Substitutions in a minibinder against a nuclear transport factor 2 family protein

The target is a nuclear transport factor 2 family protein from Actinomycetota: MTEEHPNAALVRRLFAAFGRDPKVIAAALSRDVVWRVPGNTAMSGEYRGPLDVVAFLRRTGTETEGTYRSSLHTVLADDDWAVAIYRAMGTRNGIDLDVDQALVMRISDGRITEVTAVPLDSSFDAFWA

The starting binder is: DEEDEEEEAEELVEEYGLVLRILFRFLKRALRSGASNSYIQKIRKLIQIFMKGHKKFLKEFEEEEEELEEQ

Predicted structure:
């Protein structure tokens, strides 16, 4: 039986911690992490450092009145990179979101140093407008 | 604003391009290491998804650029 790459396991732990354990989230991130959300939405921008990232992730919950969920489909990783495909769901301002998205992550020394959110569906921007 | 729409399309083209480069890297390493057919097919399916999206956004970028040129 082939063991999963440690960086894929790291990403699975990150996704399991969303909305539950900010200490686990922060521990997965480098001190100098940059999390990029492209586009021109209220959530778009760069979030620098683990505290800013945890605050951003908390905001996804508060902006959706606790309905935002991320369900991991697939993670692929090697020593330097991971790509996660996940389902994003939630309700905000009467608009429902149910789309697939990706995170592209750069990893160094067992910690995530860069994250870029990549929408797979243009309705993501309308939801977070 | 058509210039904002062109910038958004270009951004998506670049992002999908990054994902594709990484996925091809994963595929190349998986093939060289003799990874399982199931793992290789998972990578190939993701490549197909992102190639389709990349082509769509590139087409949208080209259409937005043509509209700007006609003004």
């Amino acid at each position: 039986m082939t063991e999963e790459h440690p960086n894929a396991a790291l990403v699975r732990r990150l996704f399991a911690a969303f909305g539950r354990d900010p200490k686990v989230i922060a521990a997965a991130l480098s001190r100098d992490v940059v999390w990029r959300v492209p586009g021109n939405t209220a959530m778009s921008g760069e979030y620098r450092g683990p505290l800013d990232v945890v605050a951003f992730l908390r905001r996804t919950g508060t902006e959706t009145e606790g309905t935002y969920r991320s369900s991991l489909h697939t993670v692929l990783a090697d020593d330097d990179w991971a790509v996660a495909i996940y389902r994003a769901m939630g309700t905000r301002n009467g608009i429902d979101l149910d789309v697939d998205q990706a995170l592209v992550m750069r990893i160094s020394d067992g910690r995530i140093t860069e994250v870029t959110a990549v929408p797979l569906d243009s309705s993501f921007d309308a939801f977070w407008a | 604003d058509e210039e904002d729409e062109e910038e958004e399309a270009e951004e998506l083209v670049e992002e999908y391009g990054l994902v594709l480069r990484i996925l091809f890297r994963f595929l190349k390493r998986a093939l060289r290491s003799g990874a399982s057919n199931s793992y290789i097919q998972k990578i190939r399916k993701l490549i197909q998804i992102f190639m389709k999206g990349h082509k769509k956004f590139l087409k949208e970028f080209e259409e937005e650029e043509e509209e700007l040129e006609e003004q």

Every structure and binding outcome here is computed, with no measurement behind it.

Would you keep the binder variant Glu6Ala with Glu8Asn, or drop it? Keep it; predicted binding improves, and it becomes the template, the best design so far and the base for further substitutions. In helix 1, position 8 trades a hydrogen bond to target Asn40 for glancing contact with the Gly39–Asn40 loop, while position 6 has no lasting contact in either form. These contacts leave the gain unexplained.

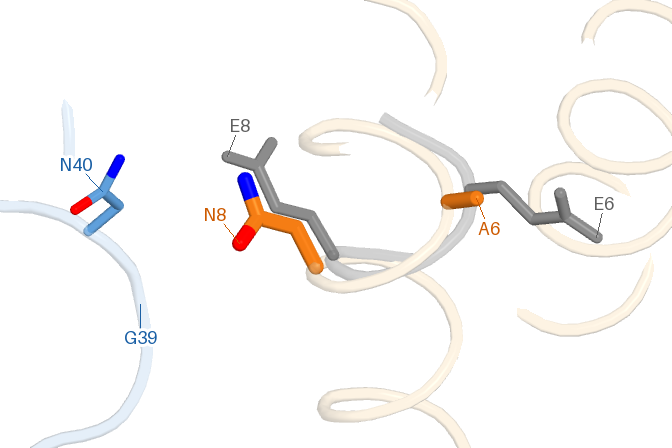
Glu8Asn and Glu6Ala with target Gly39 and Asn40, showing old side chains in gray, new ones in orange and target residues in blue. In every panel, a dashed line is a polar contact in that particular model; only those that persist from model to model count as bonds in the text.

Does Phe26Ala with Leu46Trp do anything to binding at all? Yes, it greatly weakens predicted binding, leaving no reliable bound arrangement. In helix 1, Phe26 covers target Leu76, Ala77, Asp78, Trp81 and Val83; in helix 2, Leu46 meets target Leu76 and Ile85. Alanine may leave a hollow, and tryptophan may crowd its neighbors.

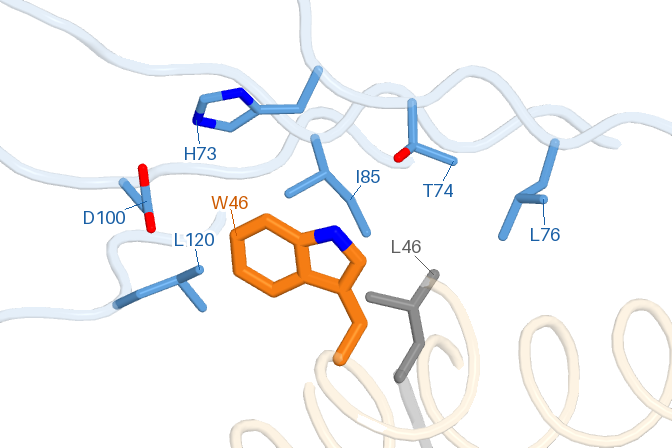
Leu46Trp with target Thr74, Leu76, Ile85 and Leu120.

Does Arg29His with Tyr39Ile bring about stronger binding than the template's? No, modelled binding weakens. Position 29 loses its salt bridge to target Asp78, and position 39, in helix 2, moves from target Leu76 to His73 and Thr74. The whole binder sits differently, and neither substitution can be blamed alone.

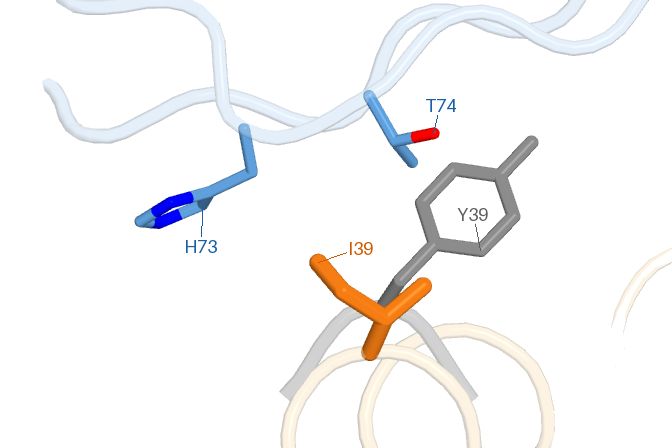
Tyr39Ile with target His73 and Thr74, the old binder superimposed on the new pose.

Would you keep or drop Asn8Asp with Arg29Gln? Either way; predicted binding hardly shifts, and the template stays. Asp8 only brushes target Asn40, while Gln29 replaces the salt bridge to target Asp78 with a hydrogen bond. A positive charge at position 29 appears dispensable.

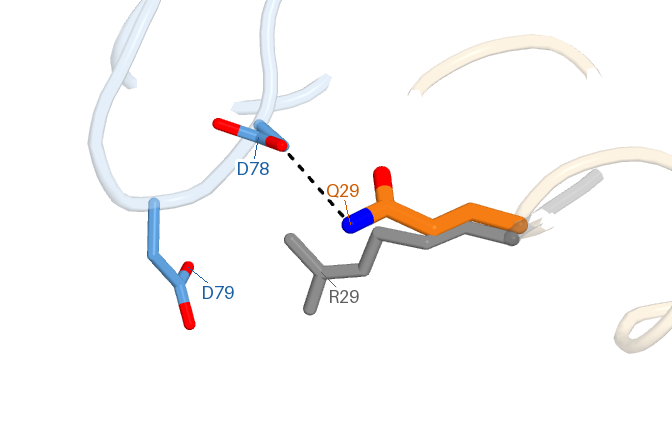
Arg29Gln with target Asp78 and Asp79.

Do Leu12Phe, Arg25Lys and Phe26Gln together affect binding at all? Yes, computed binding falls sharply, and the binder's placement becomes uncertain. In the template, Leu12 rests on target Pro119, and Arg25 pairs with target Asp78 and Asp80. Polar glutamine may suit Phe26's largely nonpolar site poorly, though its effect is not isolated.

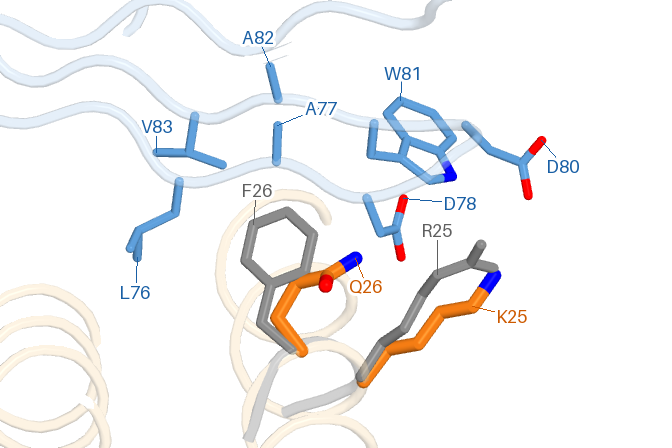
Phe26Gln and Arg25Lys, overlaid on the earlier pose, with target Leu76, Asp78, Asp80 and Trp81.

Does Ile22Thr with Phe26His bind more strongly than the template? No, predicted binding is far weaker, with no dependable docking. Both original side chains lie against target Trp81, so making them more polar probably erodes a shared hydrophobic patch.

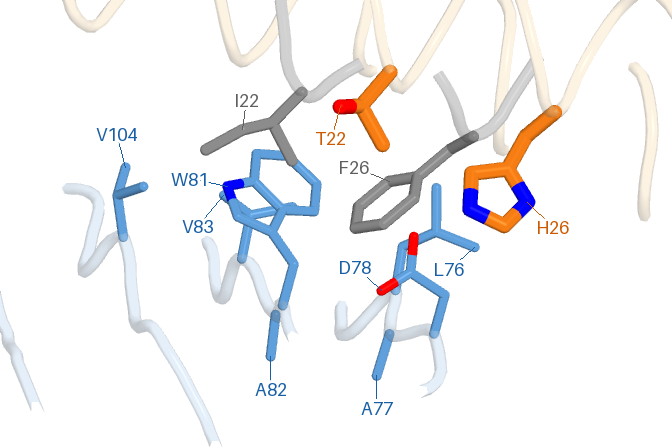
Phe26His and Ile22Thr with target Leu76, Trp81, Val83 and Val104.

Is Glu15Gln with Phe50Asp one to keep or drop? Drop it; expected binding suffers badly, and no convincing complex emerges. Position 15, beside target Thr116, changes conservatively. The likelier cause is in helix 2, where a short, charged side chain replaces the ring lying on target Ile85 and Leu120.

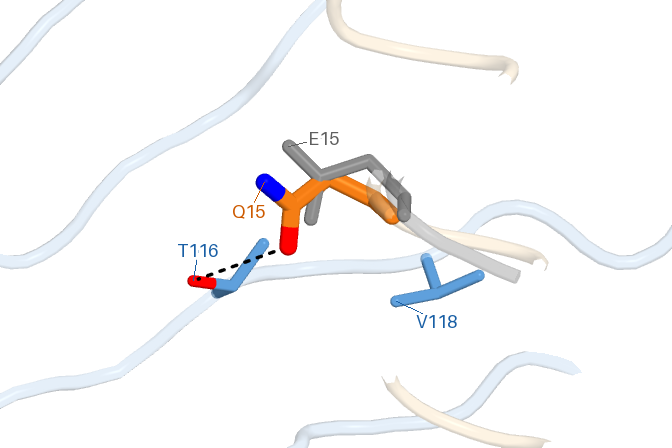
Glu15Gln with target Thr116 and Val118.

Does Ile22Leu with Arg29Ala do anything to binding? Not really; it is predicted to be neutral and is not carried forward. Leu22 retains target Trp81 and adds Val83, while Ala29 lets go of target Asp78. Either that salt bridge matters little or gains elsewhere offset it.

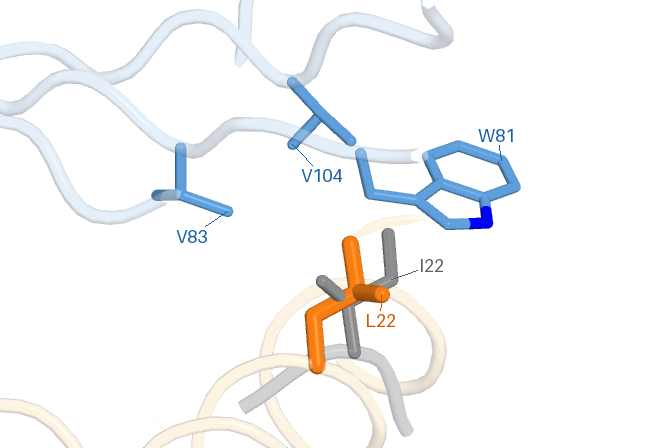
Ile22Leu with target Trp81, Val83 and Val104.

Does Leu23Glu with Arg25Lys improve on the template? No, modelled binding weakens greatly. Lys25 preserves the salt bridges to target Asp78 and Asp80, though not arginine's packing against Trp81. Leu23 only grazes target Leu76 and Val83, but a carboxylate beside these nonpolar residues may lose water without gaining a partner.

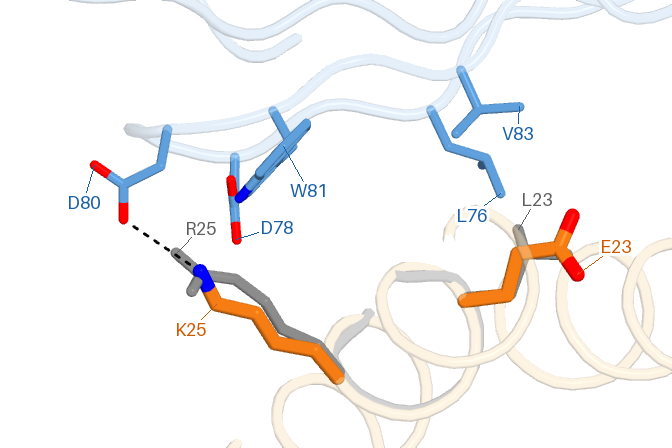
Arg25Lys and Leu23Glu with target Leu76, Asp78, Asp80 and Val83.

Would you keep or drop the variant with Glu15Ile, Leu18Phe and Lys45Arg? Keep it; predicted binding improves greatly, making it the template. Glu15 touches target Thr116, whereas Ile15 also reaches Pro38 and Val118, plausibly a better match for that nonpolar surface. Phe18 offers a broader face to the same target residues as leucine, Trp81 and Val104, and position 45 stays out of steady contact. The credit belongs to the set.

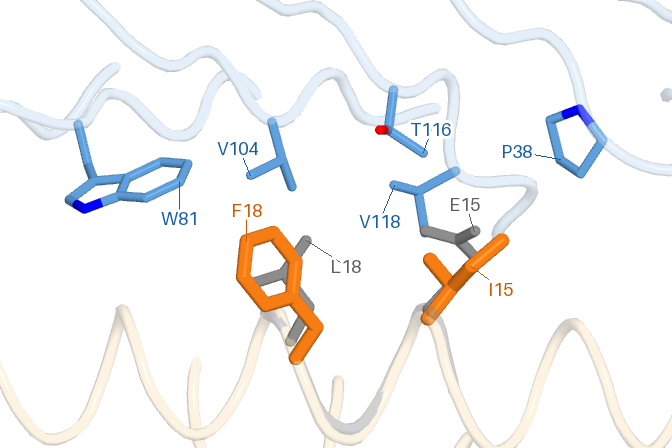
Glu15Ile and Leu18Phe with target Pro38, Trp81, Val104, Thr116 and Val118.

Do Phe18Tyr, Leu23Phe and Phe50Leu change binding at all? Yes, they severely weaken computed binding. Tyr18 gains a hydrogen bond to target Glu114 but leaves Val104, and Phe23 adds target Leu76. The smaller Leu50 loses target Ile85 and only skims Val118 and Leu120. The new contacts apparently cannot repay the lost packing.

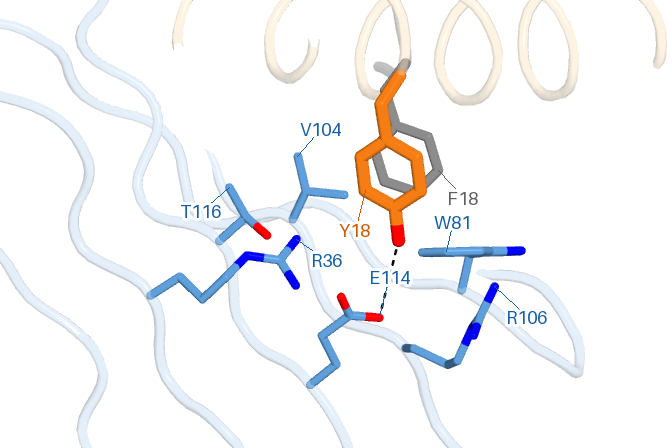
Phe18Tyr with target Trp81, Val104 and Glu114.

Does Phe18Tyr with Leu23Lys give stronger binding than the template? No, predicted binding is much weaker, and the binder cannot be placed reliably. Lysine brings a charge where Leu23 meets target Val83, and tyrosine adds a hydroxyl near target Trp81 and Val104. Either could be costly to bury.

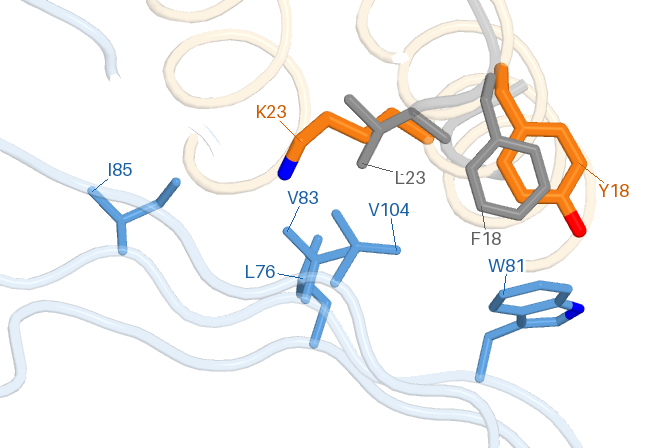
Phe18Tyr and Leu23Lys with target Trp81, Val83 and Val104.

Should Ile22Met with Arg29Ile be kept or dropped? Drop it; modelled binding suffers heavily. Met22 holds target Trp81 and adds Val83, but salt bridges disappear between position 29 and target Asp78, and between Arg25 and target Asp80. Since the similar Ile22Leu with Arg29Ala is neutral on the earlier template, the contacts do not fully explain this loss.

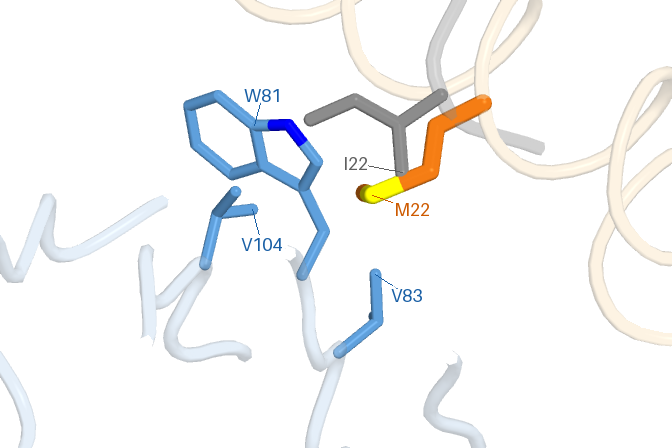
Ile22Met with target Trp81, Val83 and Val104.

Does Asn8Val with Tyr16Phe make any difference? Not really; predicted binding is about level, and the template stands. Hydrogen bonds to target Asn40 and the Pro119 backbone give way to packing, with Val8 on target Gly39 and Phe16 on target Val118 and Leu120. Neither bond seems essential.

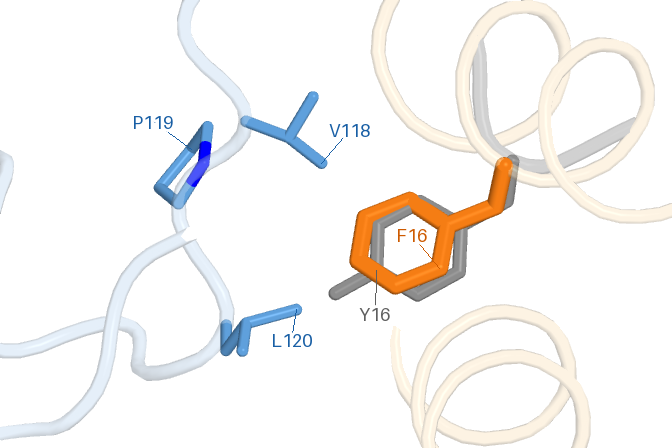
Tyr16Phe with target Val118, Pro119 and Leu120.

Do Tyr16Lys, Leu23Phe and Tyr39Leu strengthen binding over the template? No, computed binding drops steeply, with no trustworthy binding mode. The variant removes rings from target Val118 and Leu76 and adds bulk beside target Val83. Lost packing, a buried charge or crowding could each contribute.

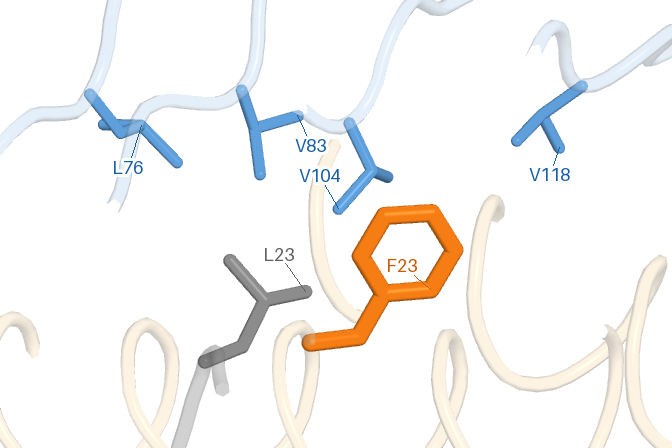
Leu23Phe with target Leu76, Val83, Val104 and Val118.

Would you keep Arg25Lys with Lys42Thr or drop it? Either way; expected binding is essentially unchanged, so the template remains. Lys25 still pairs with target Asp78 and Asp80, while the shorter Thr42 nearly withdraws from target Thr74 and Leu76. Packing at position 42 looks secondary.

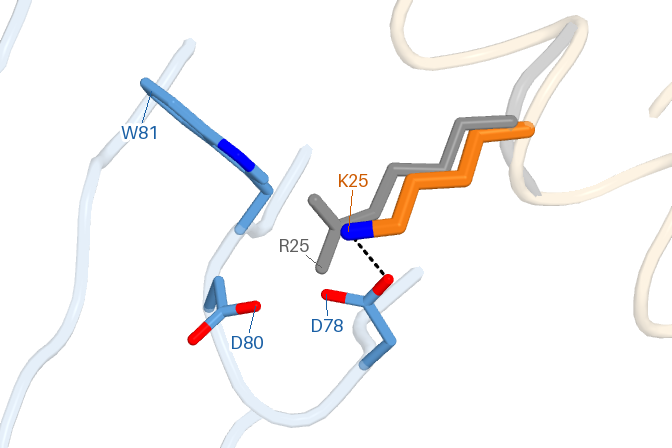
Arg25Lys with target Asp78, Asp80 and Trp81.

Does Ile43Phe with Phe50Glu alter binding at all? Yes, predicted binding becomes far weaker, with no clear docking position. Phenylalanine may be too bulky where Ile43 meets target Leu76. Glutamate, like aspartate earlier, probably suits target Ile85 and Leu120 poorly.

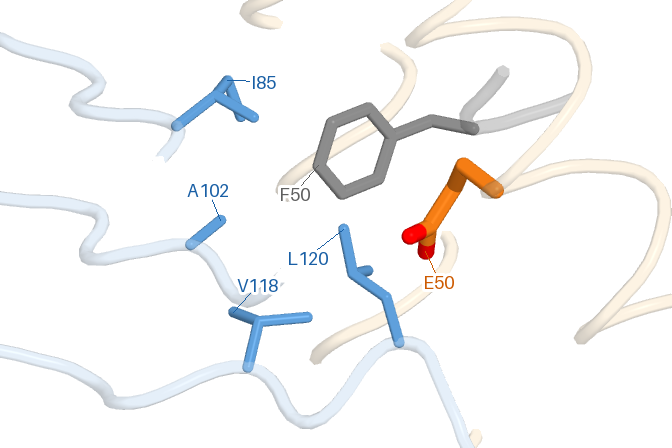
Phe50Glu with target Ile85, Ala102, Val118 and Leu120.

Does Glu11Ser with Leu12Tyr bind more tightly than the template? No, modelled binding weakens. Tyr12 keeps target Pro119, adds Pro38 and hydrogen-bonds to Asp125. Ser11, however, loses glutamate's bond to the target's Gly39 backbone and most of its contact with Pro38, while Asn8 releases target Asn40. Loosening this loop may outweigh the gains.

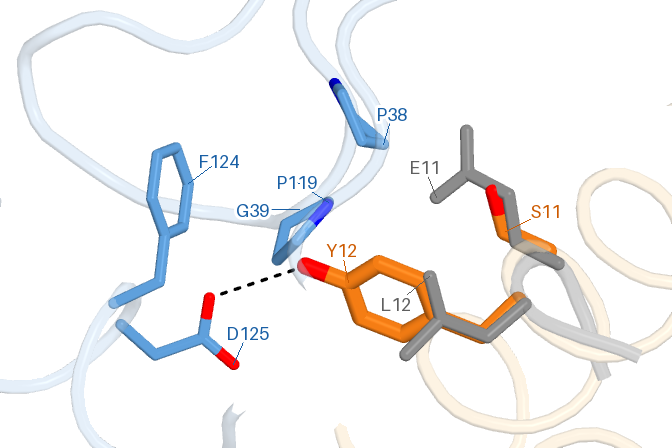
Leu12Tyr and Glu11Ser with target Pro38, Gly39, Pro119 and Asp125.

Would you keep or drop Leu20Phe with Phe26Met? Keep it; predicted binding improves, and it becomes the template. Position 20 has no lasting target contact before or after. Met26 retains target Leu76, Ala77 and Asp78 but gives up Trp81 and Val83. Meanwhile Tyr39 gains a hydrogen bond to the target's Ala77 backbone, and Val19 and Leu46 reach target Val118 and Val83, respectively. The helices may settle better, through either substitution or both.

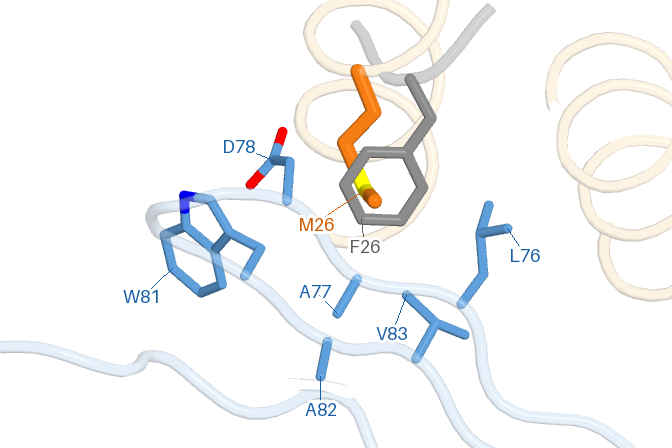
Phe26Met with target Leu76, Ala77, Asp78, Trp81 and Val83.

The best design carries Glu6Ala, Glu8Asn, Glu15Ile, Leu18Phe, Leu20Phe, Phe26Met and Lys45Arg. It has a confidently modelled interface and is predicted to bind far better than the starting binder: DEEDEAENAEELVEIYGFVFRILFRMLKRALRSGASNSYIQKIRRLIQIFMKGHKKFLKEFEEEEEELEEQ

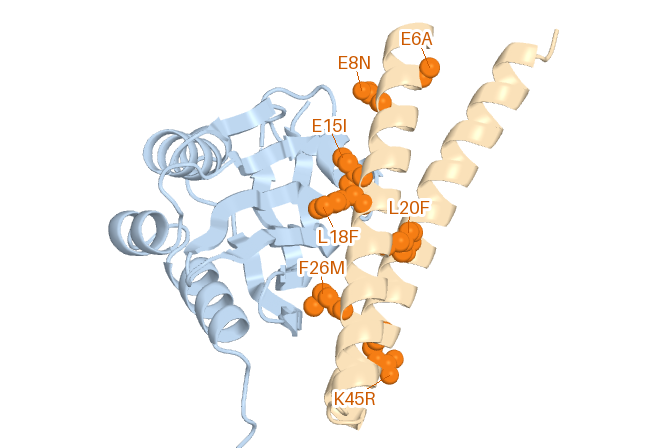
The final complex, with the target pale blue, the binder pale orange and side chains changed from the start as orange spheres.

The predictions favor a hydrophobic binder face laid across the target's strands. On helix 1, that means Ile15 against target Pro38 and Val118, an aromatic ring at 16, and nonpolar residues at 18, 19 and 22 over target Trp81 and Val104. Position 26 favors a sizeable nonpolar side chain by target Leu76, and it need not be aromatic. On helix 2, Tyr39, Ile43 and Leu46 gather around target Leu76, while Phe50 covers target Ile85 and Leu120.

At the rim, the predictions favor retaining Glu11 by the target's Gly39 backbone and a positive residue at 25 near target Asp78 and Asp80. Binder positions 8 and 42 are more forgiving, and 29 accepts some replacements. Although the substitutions all come in combination, the predictions argue against charges at 16, 23 or 50, small or polar residues at 26, tyrosine at 18, shrinking Phe50, and bulky rings at 43 or 46.